The binder covers a mostly helical surface on a DRBM domain-containing protein from flowering plants (Mesangiospermae), where leucines, a methionine and a tryptophan lie among charged side chains. It is a 76-residue minibinder with three helices, the second of which supplies most of the interface.

Target sequence: MYKNQLQELAQRSCFSLPLYVCTREGPDHATRFRAAVTFNGETFEGPSSCTTLRQAEHAAAEVALARLSLRGPSTSLATRVLDETGVYKNLLQETAHRAGLKLPAYTTVRSGPGHSPVFASTVELAGMSFPGDPARTKKQAEKNAAMAAWSSLKQSNQSTNPKKSNFAKISSLRGTNP

Starting binder: GSEEERERRRERLRKKIDEAIEELDRLIEEIKDPRAKAMVAFKVTEGMRDLDYYPLEIMVEEFEELIEETKKIIKQ

A model of the two together, with the target as the first chain:
Amino acid sequence: MYKNQLQELAQRSCFSLPLYVCTREGPDHATRFRAAVTFNGETFEGPSSCTTLRQAEHAAAEVALARLSLRGPSTSLATRVLDETGVYKNLLQETAHRAGLKLPAYTTVRSGPGHSPVFASTVELAGMSFPGDPARTKKQAEKNAAMAAWSSLKQSNQSTNPKKSNFAKISSLRGTNP
Amino acid sequence: GSEEERERRRERLRKKIDEAIEELDRLIEEIKDPRAKAMVAFKVTEGMRDLDYYPLEIMVEEFEELIEETKKIIKQ
């Protein structure tokens, strides 16, 4: 249940699927499992008391959903995660401000039938244009455009420090010994 | 004790990062091309987000490398 919820959340938010890493601990007759899950670049560690791999992954997903739910006022977890996509608008604004450039400018096109409209936004920064995925609201369409812009900027930069790539955000969890 | 030594080291690394970011902000003002300004500013902003996820030693190296890359951009 929690694994499926976290996966659906990642898919609706256009994030990579959650990545699980499990560690086996303890003696053969009392084996324990601990899992960590990475969601949108953030790692959530589950409890060390699980007796099966499936239980450990499920518990890590539960920790992730609980932590994500605590980050702001919300009537549902989906609403809270959609609000977190707003972080990219703030990051683009900070980038423009740091560069001394005009703030990011959004243009939104409405389409579809009147009872089920679809919105698609494009954001401009430094003369570059970034179209985002369609959404059911203008606000979410703008958030999607900001996320697309951030991802595009990341891809177009020579980004990989080998030390940083080799130091995966959850790699320190793999070698836990009992 | 040794925990005090580790905390002093973390503080020194944070100070180096703060100084590097200040230098990068000065260098960004010197860049003429708006796209290049945005690209360097993006890397600073991304790096500041990454501080929560990577060892400070790695992040100091990242910002120092970015300073050198940015100086090359300014020289053209």

All structures and binding effects here are computed predictions, not laboratory measurements. Each mutant is built on and compared with the template, meaning the best design so far.

## Mutant 1: K37→F

Adding K37→F to the binder should make binding far weaker. On helix 2, the lysine rests against target L101. Phenylalanine might seem a natural partner for leucine, but the model finds no reliable way to dock this mutant, perhaps because the site needs a flexible, polar side chain.

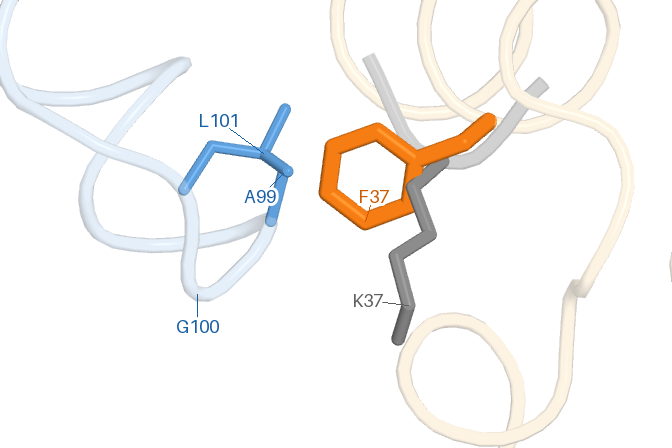
K37→F overlaid on the template's pose near target A99, G100 and L101, with the old side chain gray, the new one orange and target residues blue. The close-ups each come from a single predicted structure, whose polar contacts are dashed; the discussion ignores those that don't recur across predictions.

## Mutant 2: E22→A/R35→K

For E22→A/R35→K, the prediction is that binding holds about level. Binder position 22, on helix 1, has no persistent target contact either way. On helix 2, lysine keeps arginine's contact with target M128 despite a shift in pose, suggesting that either long, positive side chain serves. Neither replacement is kept.

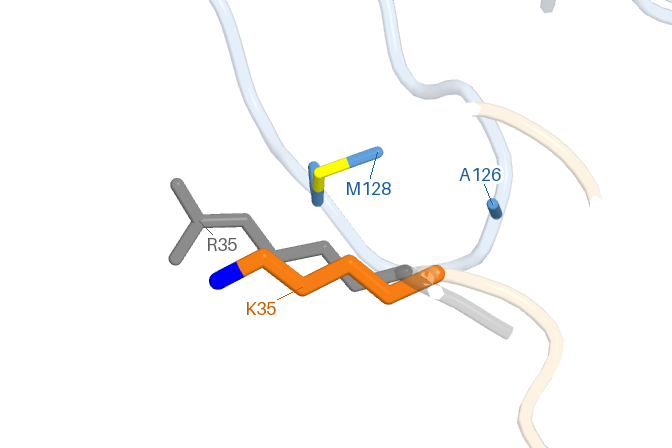
R35→K beside target A126 and M128.

## Mutant 3: E46→Q/D50→V

With E46→Q/D50→V, the binder is predicted to bind less tightly. These helix 2 acids form salt bridges with target K154 and K164, respectively. Glutamine only grazes target W150, K154 and N157, valine makes no lasting contact, and the binder shifts, losing packing elsewhere. Lost charge pairing is a likely cause, though the two effects cannot be separated.

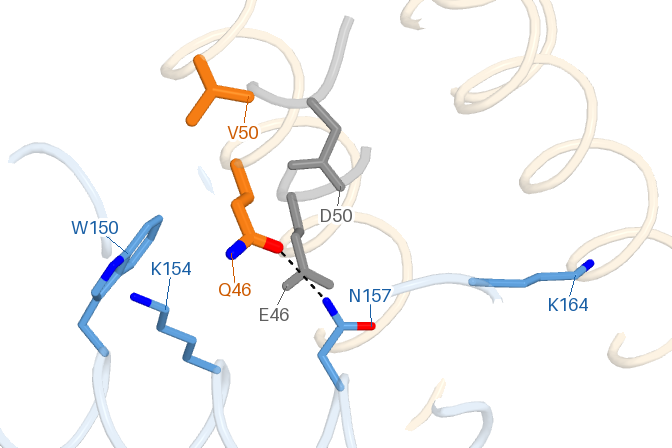
E46→Q/D50→V with target W150, K154, N157 and K164.

## Mutant 4: V44→E

In the model, V44→E renders the binder far less sticky toward the target. Both side chains reach from helix 2 to target R98, but glutamate forms no salt bridge with it. The binder shifts, and its M39, P55 and E62 lose contacts. Putting an unpaired charge in this spot is probably costly.

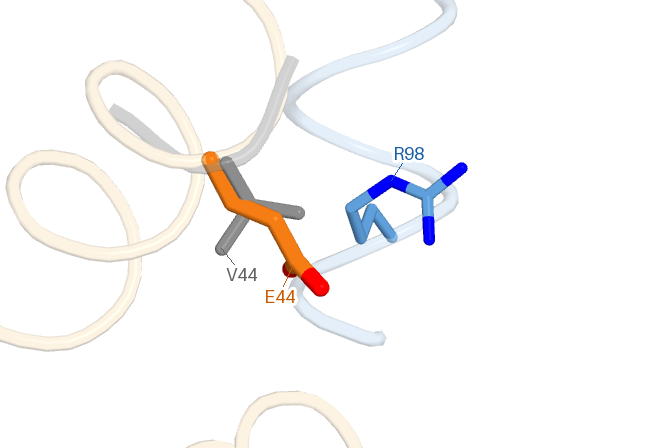
V44→E beside target R98, with the template overlaid on the new pose.

## Mutant 5: I28→R/A38→L

The I28→R/A38→L binder is expected to bind far more weakly than the template. On helix 1, arginine keeps isoleucine's contact with target R98, hydrogen-bonds to its backbone and reaches A99. On helix 2, leucine turns alanine's light contacts into packing against target L101, L125, A126 and L153. The pose shifts, however, and binder M39 and E62 lose contacts with target M128 and N161. This pair alone cannot tell us which replacement is responsible.

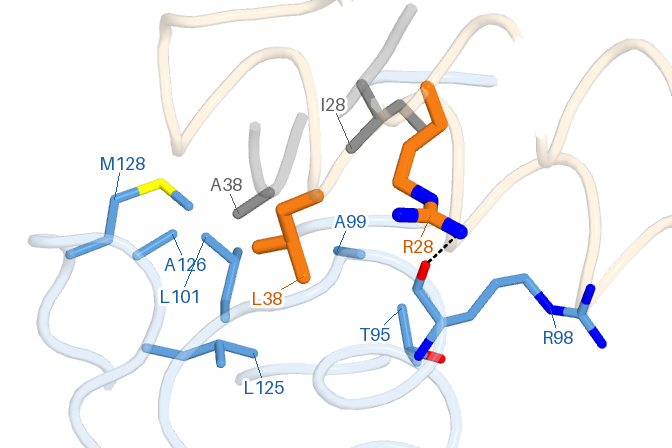
I28→R/A38→L with target residues including R98, A99, L101, L125 and A126.

## Mutant 6: A41→V

Adding A41→V should make binding far weaker. This helix 2 alanine nestles against target T95, R98 and A99, and with valine no dependable complex emerges. There is probably no room for a branched side chain where the helices meet.

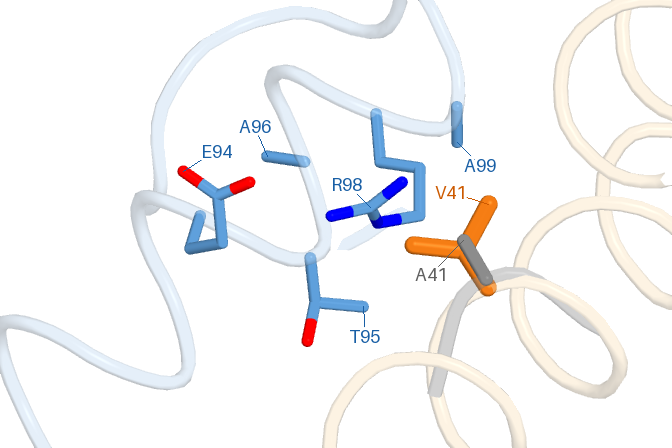
A41→V overlaid on the template's pose near target E94, T95, A96, R98 and A99.

## Mutant 7: K43→V

For K43→V, predicted binding worsens sharply. The helix 2 lysine lies against target N157, whereas the mutant cannot be placed with confidence. Valine's shorter reach, lack of polarity and lower helix propensity could all contribute.

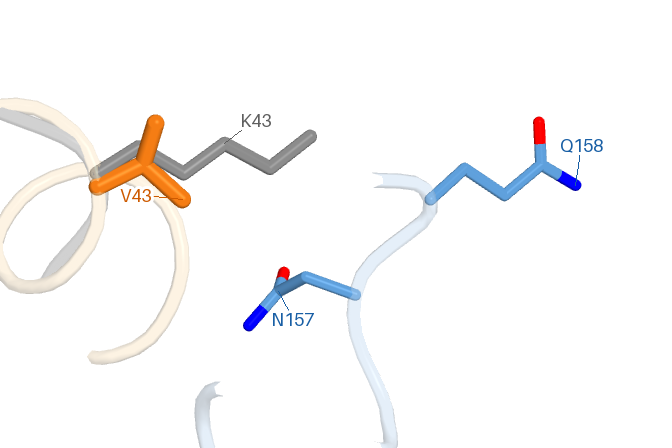
K43→V overlaid on the template's pose near target N157 and Q158.

## Mutant 8: I28→E

With I28→E, the modelled binder holds the target far less tightly. Glutamate retains the contact with target R98 and adds a salt bridge, but the pose moves and binder M39 leaves target M128. Mutants with either charge at position 28 fare poorly, hinting that hydrophobic isoleucine helps seat helix 1.

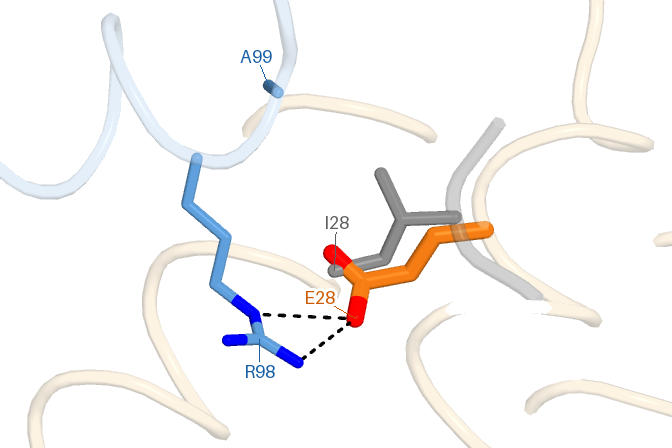
I28→E beside target R98 and A99.

## Mutant 9: P34→R

P34→R is predicted to render the binder far less sticky. Proline sits at the start of helix 2, just brushing target L101 and A126. Arginine brings bulk and charge toward this nonpolar patch, which may be why no convincing bound arrangement appears.

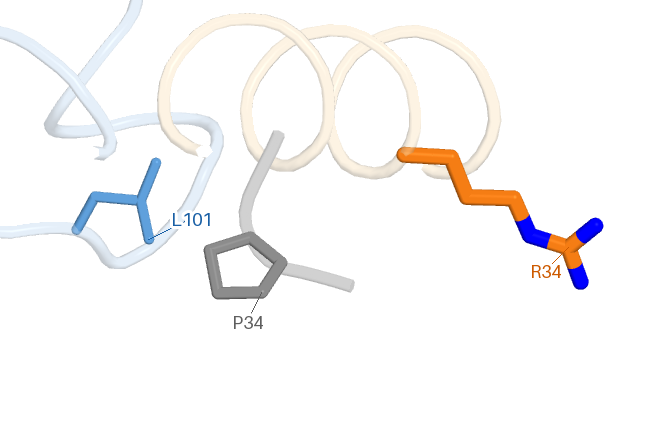
P34→R overlaid on the template's pose near target L101.

## Mutant 10: P34→Y

The P34→Y binder is computed to bind far more weakly than the template. An aromatic ring could in principle extend proline's slight contact with target L101, but docking is again uncertain. Charge alone therefore seems not to explain this position.

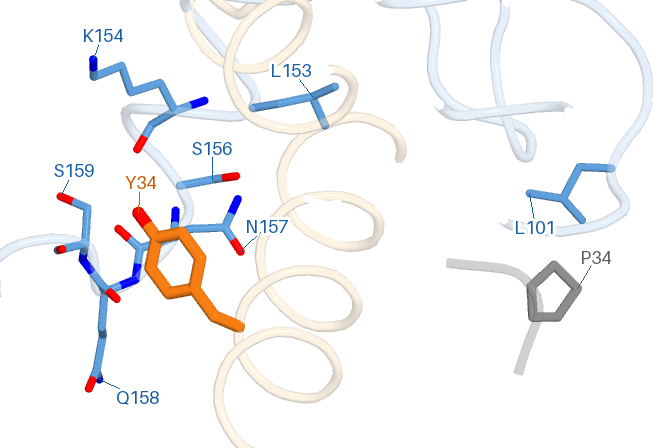
P34→Y overlaid on the template's pose, with target residues including L101, L153, K154 and N157.

## Mutant 11: P34→W

Adding P34→W should make binding far weaker. Tryptophan offers target L101 still more nonpolar surface, yet gives no trustworthy complex. All three replacements here are large, so proline may matter for its compactness, its ability to start a helix, or both.

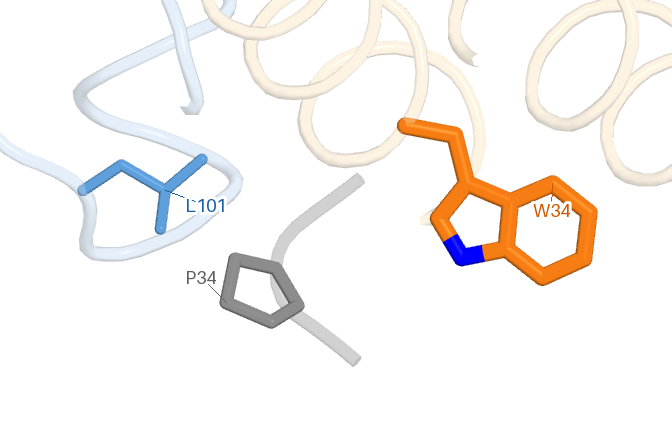
P34→W overlaid on the template's pose near target L101.

## Mutant 12: A38→L/M48→R

For A38→L/M48→R, predicted binding improves, and this becomes the template. Both sites are on helix 2. Where alanine only skims the surface, leucine settles against target L101, L125 and A126. Methionine hardly reaches target R98, while arginine forms a salt bridge with target E94, albeit close to R98's like charge. Binder M39 gives up its packing against target M128 and L153.

The new hydrophobic contact and ion pair plausibly outweigh those costs, but neither replacement is tested alone. Since mutant 5 also carries L38, suspicion there now falls on I28→R.

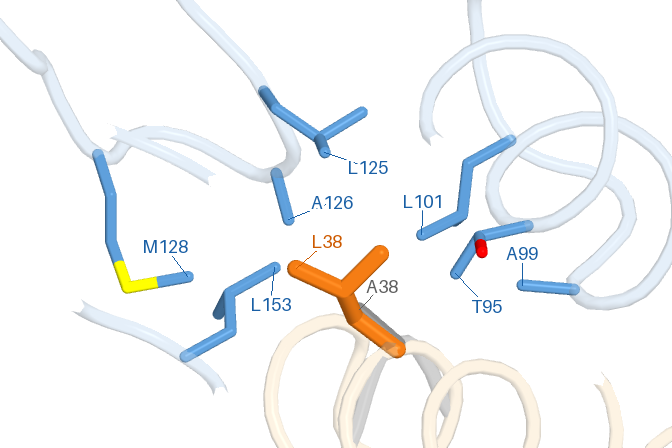
A38→L among target residues including L101, L125 and A126, with the previous template overlaid on the new pose.

## Mutant 13: L38→V

With L38→V, the binder is expected to bind less tightly. Valine keeps target L125 and A126 and picks up M128 and L153, but loses L101. Binder M39 also gains contacts. Leucine's reach toward L101, or its greater helix propensity, may count for more than these additions, and L38 stays.

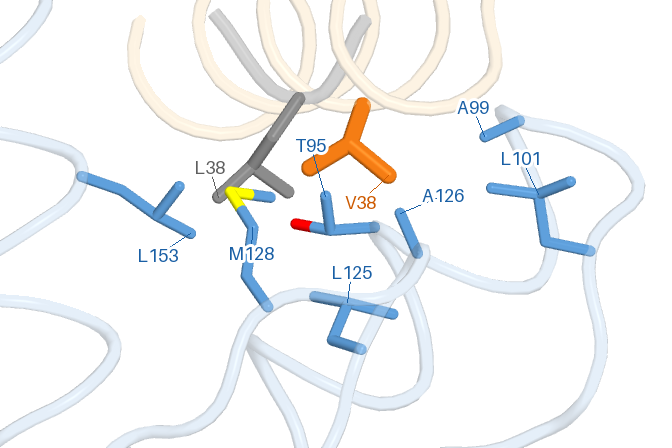
L38→V among target residues including L101, L125, A126, M128 and L153.

## Mutant 14: K37→L

In the model, K37→L renders the binder far less sticky, with no well-defined docking. In this template the lysine only brushes target A99, so direct contacts explain little. Both hydrophobic replacements at 37 fare badly, suggesting a need for polarity or charge.

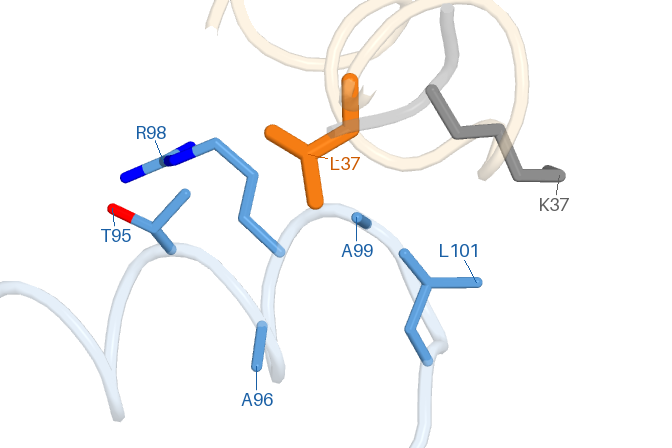
K37→L overlaid on the template's pose near target T95, A96, R98, A99 and L101.

## Mutant 15: E46→D

The E46→D binder is predicted to bind more strongly than the template and takes its place. Like glutamate, aspartate lies against target W150 and pairs with K154, so the contacts do not explain the gain. The shorter side chain may sacrifice less freedom in making the same salt bridge.

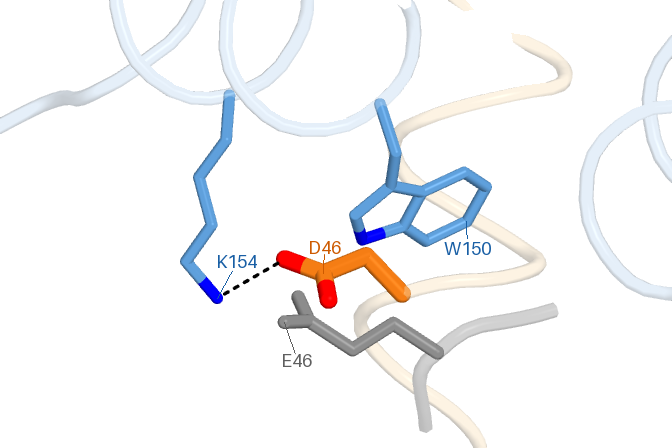
E46→D beside target W150 and K154.

## Mutant 16: E29→P/I58→F

Adding E29→P/I58→F should make binding weaker. On helix 3, phenylalanine keeps isoleucine's contacts with target K163 and K164 and adds F167, while other contacts come and go. Binder position 29 has no stable target contact before or after, but proline within helix 1 could disrupt its backbone hydrogen bonds. The effect of phenylalanine alone is unknown, and neither replacement is kept.

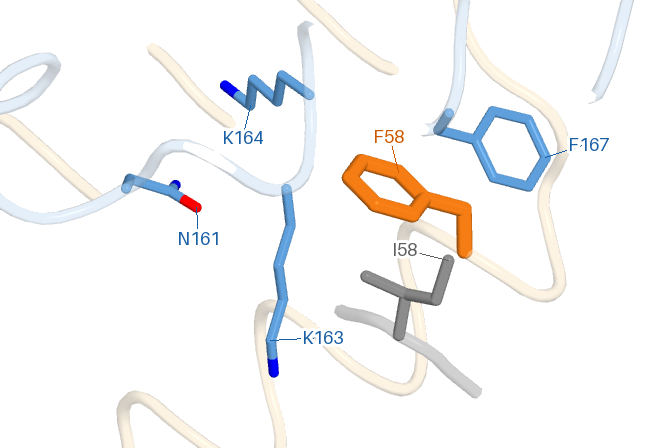
I58→F with target N161, K163, K164 and F167.

## Mutant 17: D33→S

For D33→S, computed binding worsens greatly and the binder adopts a different pose. Neither residue engages the target consistently, so direct contacts offer no explanation. Aspartate, in the loop just before helix 2, may cap that helix and help orient it.

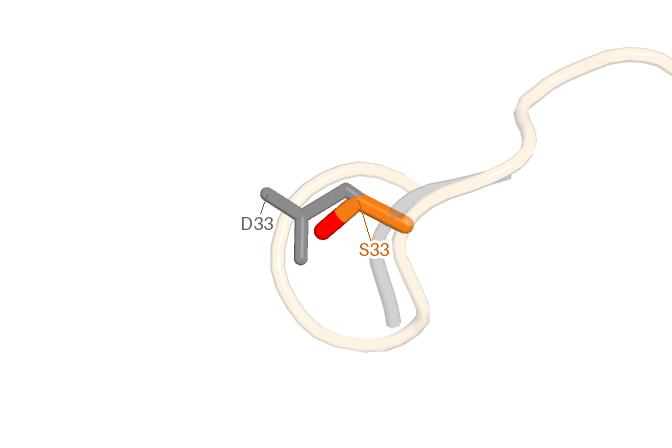
D33→S with the template overlaid on the new pose and no target residue close enough to draw.

## What the target wants from a binder

The best design overall carries A38→L/E46→D/M48→R. It has a confidently modelled interface and is predicted to bind far better than the starting binder.

Final binder: GSEEERERRRERLRKKIDEAIEELDRLIEEIKDPRAKLMVAFKVTDGRRDLDYYPLEIMVEEFEELIEETKKIIKQ

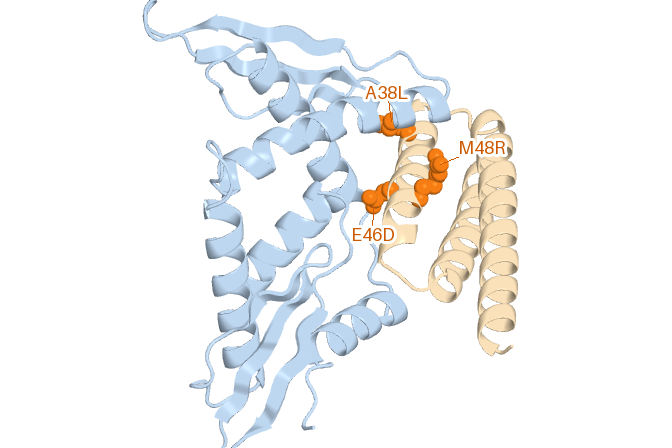
The final complex, with the target pale blue, the binder pale orange and the side chains changed from the start as orange spheres.

The predictions favor an interface carried by helix 2, with side chains sized to their sites. That means leucine at binder position 38 for the target's L101/L125/A126 patch, a small alanine at 41 against target T95, R98 and A99, and nonpolar residues at 28 and 44 beside target R98. Binder F42 covers target W150 and L153, although it is never varied.

Around that core, the favored design pairs charges: binder D46 with target K154, binder R48 with target E94, and binder D25 with target R98. The binder's D50, E61 and E62 meet the target's K163/K164 patch.

The predictions also favor keeping binder D33, P34, K37 and K43, despite their limited or absent target contacts. They argue against added bulk at 34 or 41, hydrophobic replacements at 37 or 43, charge at 28, an acid at 44, and neutralizing 46 and 50 together. An extra contact is not enough by itself, since several mutants gain one and still lose predicted affinity.